Replacements in a minibinder against a LacI/GalR-like sensor domain

The target is the transcriptional regulator LacI/GalR-like sensor domain-containing protein.

Target sequence: MYGGRPDWNGGQGGVSYVDSDNRGGARDAVRHLLGLGRGRVAHITGALDQTAAVDRLDGFRDVMGDADPLLVAEGDFTPGGGERAMRVLLGRCPDLDAVFAANDLMAAGALRVLREHGRRVPDDVAVVGFDDMLPIAEQTDPPLTTVRQDIEEMGRLMARLLLGDLEGTGSDGLILPTTLMRRASA

Starting binder sequence: MTEEQKKLIVLKVTKFFAFVAKSRKSEFESEEQYEAYKKGIIKRLHEFYKKLGIDVSEDEIEKIFDKA

All structures here are predicted, and each effect comes from a computed score for the interface, with no experiment to confirm it.

1. Q: What follows from replacing F with Y at position 48, in the binder's second helix? A: The score is essentially unchanged. Both rings lie against target E152, G155 and R156, and Y48 adds hydrogen bonds to the backbone of the last two. These bring no net benefit, perhaps because the hydroxyl gives up water to form them. The starting design remains the parent sequence.

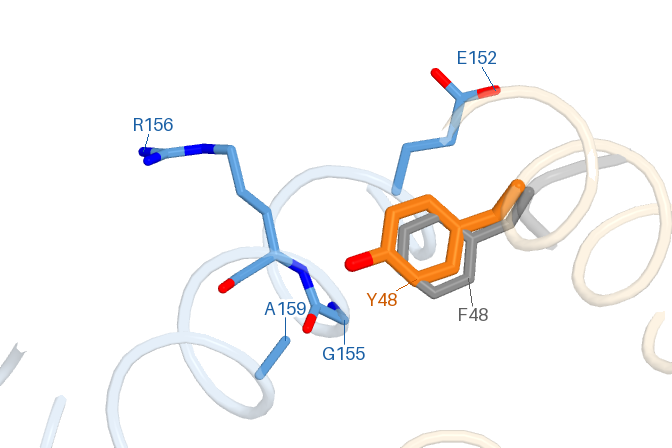
F to Y at position 48 beside target E152, G155 and R156, with the old side chain gray, the new one orange and target residues blue. Throughout, dashed lines are the polar contacts of just the one model drawn; the text goes by what most predictions agree on, which may be fewer bonds.

2. Q: How does a candidate fare with S to D at position 26 and Q to W at position 33? A: It is predicted to bind more weakly. In the first helix, D26 only grazes target T78, as the serine does. In the second, W33 keeps the contact with target I136 and adds L105. Added charge or bulk could be responsible, but the two cannot be separated, and neither is kept.

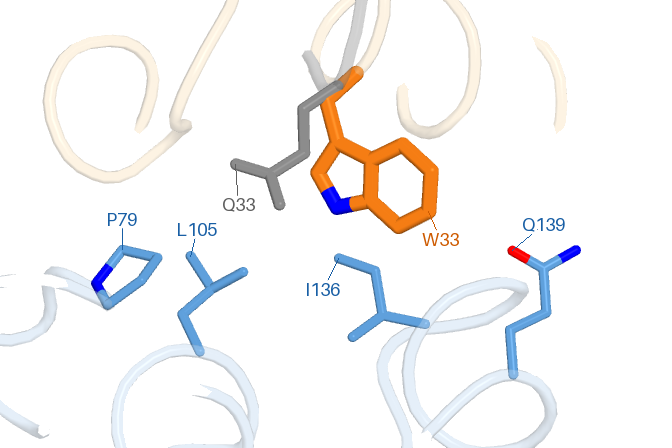
Q to W at position 33, with target P79, L105 and I136.

3. Q: What is the effect of E to Y at position 27 together with E to S at position 47? A: This candidate is far superior by the score and becomes the parent sequence. E27, in the first helix, touches target F77, whereas Y27 rests on F77 and T78 and hydrogen-bonds to Q50. Position 47, in the second helix, has no stable contact either way. Better packing may help, as may removing negative charges near target D76 and E152, but neither replacement can take sole credit.

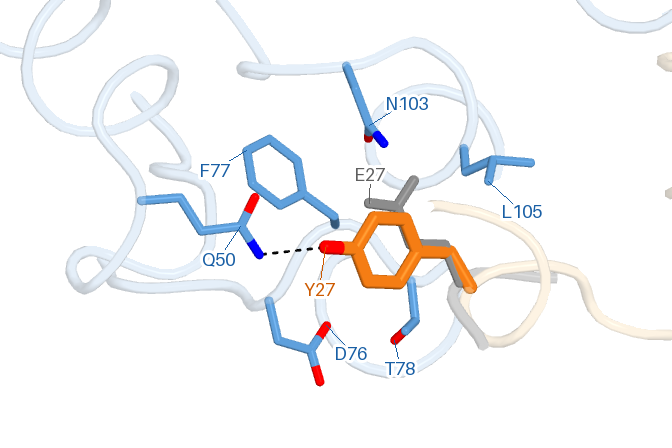
E to Y at position 27, with target Q50, D76, F77 and T78.

4. Q: What does F to L at position 48 do? A: It is predicted to improve binding and is carried forward. L48 stays on target G155 and R156 but leaves E152, which now hydrogen-bonds to binder S47. Binder K12 also reaches target W8. A compact nonpolar side chain plausibly suits the helix surface over the glycine while leaving E152 free for polar partners.

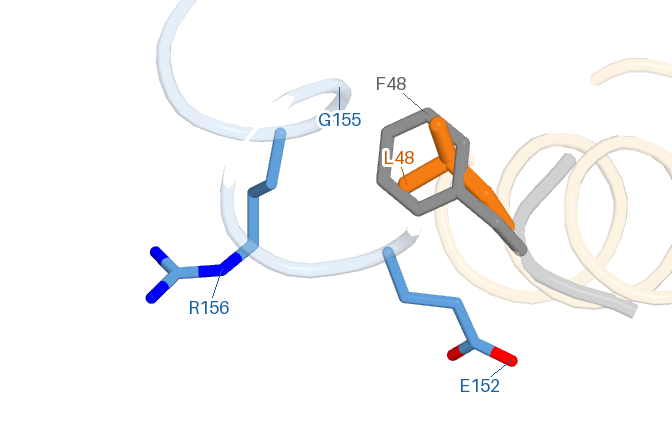
F to L at position 48, with target E152, G155 and R156.

5. Q: How does F to M at position 19, in the first helix, compare with the parent sequence? A: The score is about level, so the parent stays. F19 leans on target P6, while M19 finds no lasting partner, and binder V20 loses target Y2. These contacts with the target's N-terminal loop appear to contribute little.

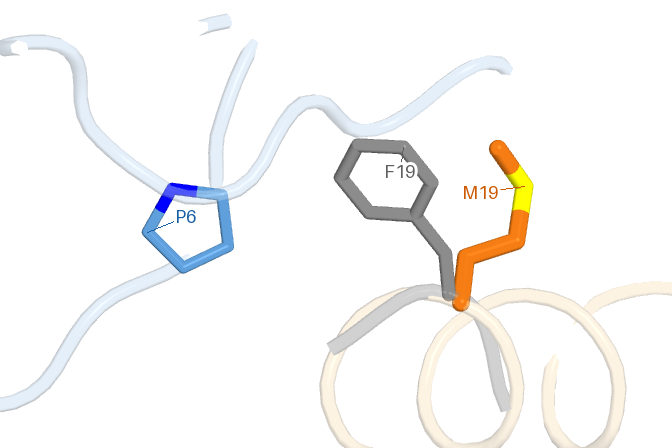
F to M at position 19, with target P6.

6. Q: What happens with F to P at position 28, in the loop between the binder's helices? A: The replacement is predicted to be severely damaging and is dropped. F28 covers target L105, M133 and I136, and P28 holds none of them. The binder shifts, with its K12 and F16 both losing target W8. The ring probably anchors the loop on this hydrophobic patch, though proline may also distort the backbone.

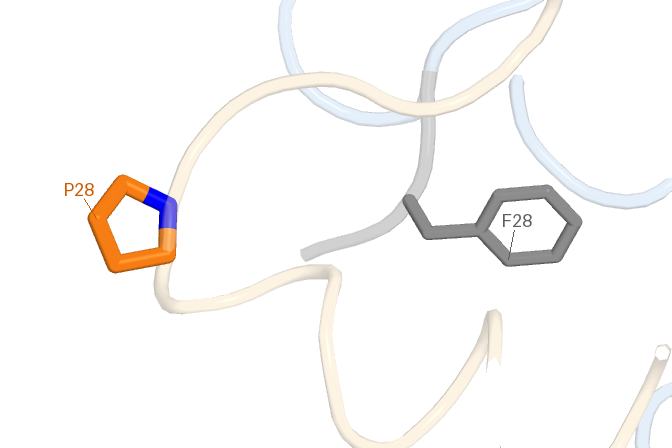
F to P at position 28, with the old binder laid onto the new pose and no target residue near enough to draw.

7. Q: What comes of Y to K at position 27? A: It is predicted to be tolerated, without gain, and Y27 stays. K27 still lies on target F77 and T78, presumably through its long carbon chain, but lacks the hydrogen bond to Q50. The salt bridge from binder R44 to target E152 also disappears. Neither the ring nor its hydrogen bond seems essential here.

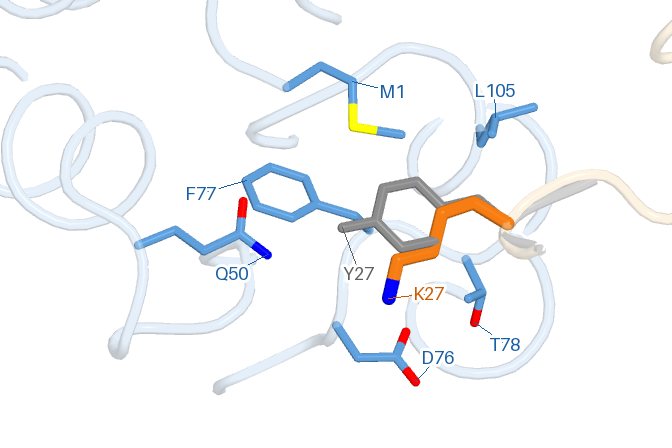
Y to K at position 27, with target Q50, D76, F77 and T78.

8. Q: How do V to A at position 13 and L to F at position 48 perform together? A: The candidate is far inferior by the score and is discarded. V13, in the first helix, sits against target M158, which A13 hardly reaches. F48 returns to target E152, and binder S47 and K51 lose their hydrogen bond and salt bridge to it. Undoing candidate 4 probably explains part of the drop, and thinner packing at position 13 may add to it.

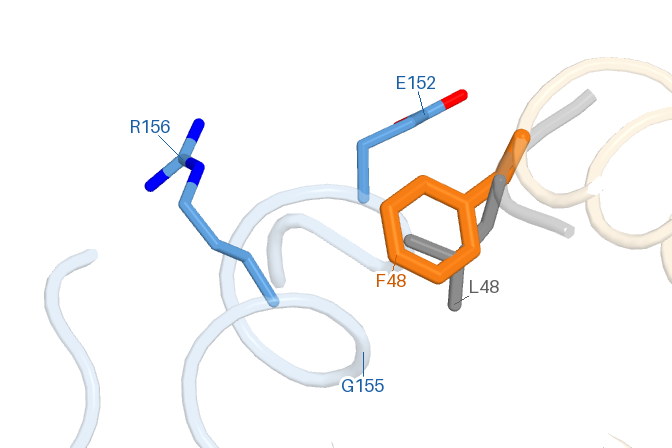
L to F at position 48, with target E152, G155 and R156.

9. Q: What results from F to W at position 17, in the first helix? A: Binding is predicted to be impaired, so F17 is retained. The phenylalanine contacts target Y2, I151 and M158. W17 keeps I151 but trades the others for Q149 and M154. The larger ring may fit this nonpolar surface less well, and a new salt bridge from binder R24 to target D131 does not make up the difference.

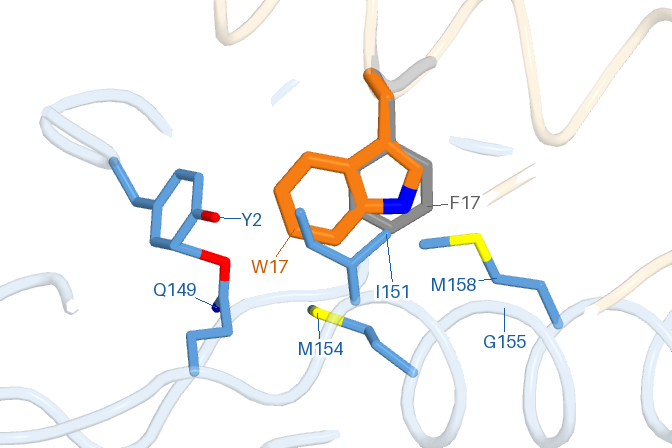
F to W at position 17, with target Y2, Q149, I151, M154 and M158.

10. Q: What is the outcome of L to R at position 48? A: The candidate is predicted to bind much more weakly, and the parent sequence stands. Where leucine fits against target G155 and R156, arginine only brushes E152 and G155. Binder S47 and K51 lose their bonds to target E152. A long, charged side chain seems a poor substitute for close nonpolar packing, even with an acid nearby.

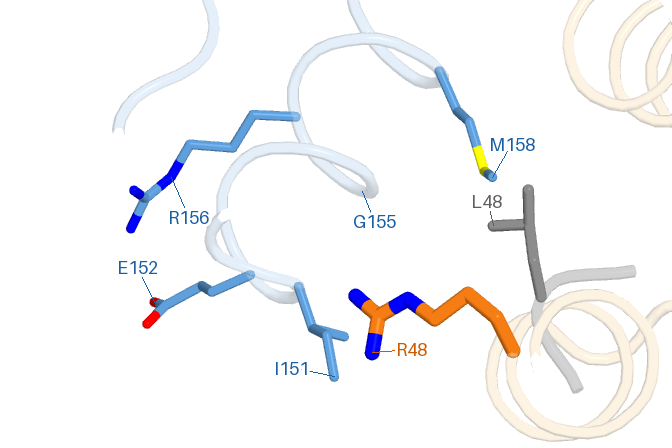
L to R at position 48, with target E152, G155 and R156.

11. Q: And L to E at position 48? A: This is predicted to impair binding greatly and is not adopted. E48 moves off target G155 and R156 onto I151 and E152, putting two negative charges together. Binder K12 loses target L162, and binder F16 loses M158. Repulsion may contribute, but the cost of both charges at this position points to lost hydrophobic packing as a shared cause.

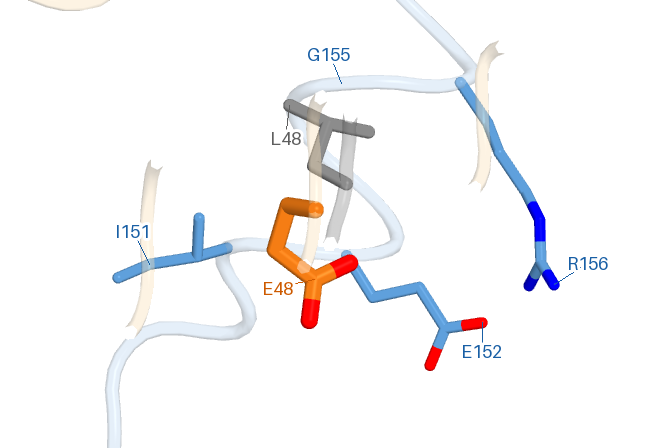
L to E at position 48, with target I151, E152, G155 and R156.

12. Q: What does F to K at position 16, in the first helix, change? A: The score barely moves, and the parent keeps F16. That ring touches target P6, W8, V18 and M158, whereas K16 retains only M158. The contacts do not explain why so much can be lost at no evident cost.

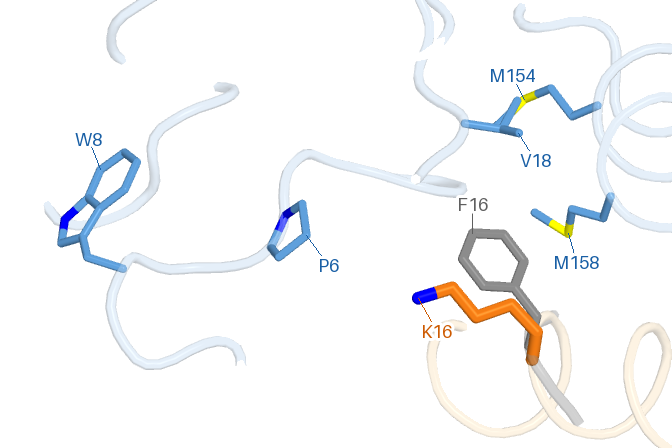
F to K at position 16, with target P6, W8, V18 and M158.

13. Q: How does V to F at position 13 fare? A: It is inferior by the score, so valine stays. F13 extends beyond target M158 to W8, M154 and G155. However, binder F16 loses target M158, and binder F28 loses M133. The ring probably crowds a space suited to a smaller side chain, gaining contacts at the expense of others.

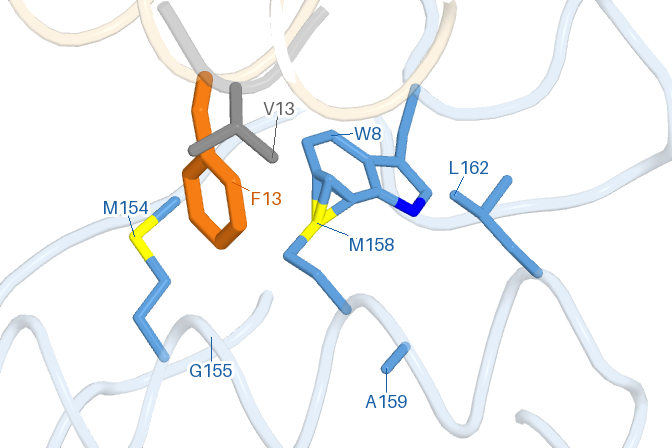
V to F at position 13, with target W8, M154, G155 and M158.

14. Q: What follows from G to H at position 40, in the second helix? A: The replacement is predicted to be advantageous and joins the parent sequence. Glycine makes no stable contact, while H40 settles against target L134. Binder R44 is also no longer close to the like-charged target R148. The histidine likely fills vacant space, and replacing glycine may steady the helix.

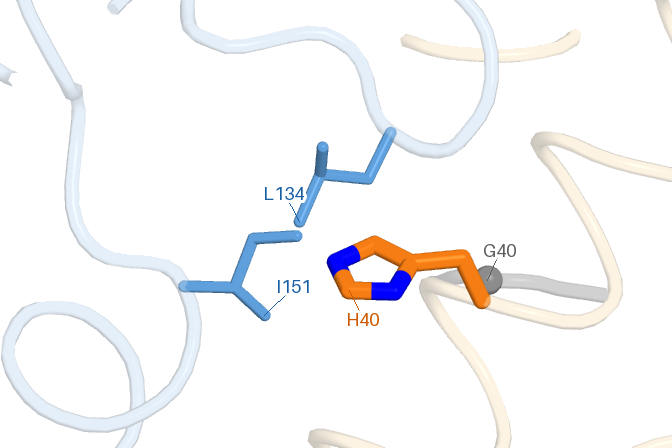
G to H at position 40, with target L134 and I151.

15. Q: What is the effect of Y to F at position 27? A: Predicted binding is about the same, and Y27 is kept. F27 preserves the packing on target F77 and T78 but has no hydroxyl to offer Q50. As with lysine, that hydrogen bond appears dispensable.

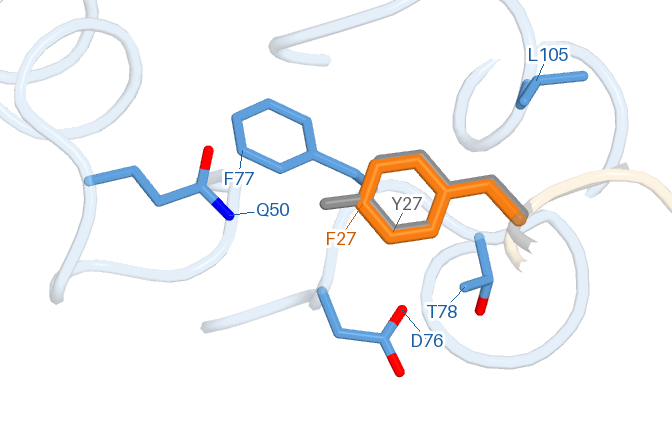
Y to F at position 27, with target Q50, F77 and T78.

The best design is candidate 14, which is far superior to the start by the score and has a confidently predicted interface. It carries E to Y at position 27, G to H at position 40, E to S at position 47 and F to L at position 48.

Final binder sequence: MTEEQKKLIVLKVTKFFAFVAKSRKSYFESEEQYEAYKKHIIKRLHSLYKKLGIDVSEDEIEKIFDKA

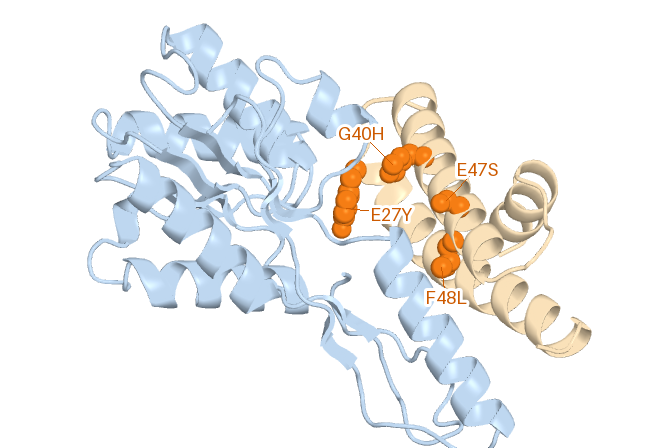
The whole final complex, with the target pale blue, the binder pale orange and side chains that differ from the start as orange spheres.

The predictions favor nonpolar side chains of the right size along the target helix that includes I151, G155 and M158: valine at binder position 13, phenylalanine at 17 and leucine at 48. They also favor F28 on the patch around target M133 and I136, and H40 against target L134. In the final model, binder R44, S47 and K51 give target E152 polar partners, though their separate contributions are unknown.

Binder position 27 accepts Y, F or K against target F77 and T78, and removing the glutamates at 27 and 47 is favored as a pair. Positions 16 and 19 appear more forgiving. The predictions argue against either charge at 48, proline at 28, larger rings at 13 or 17, and the combination of D26 with W33.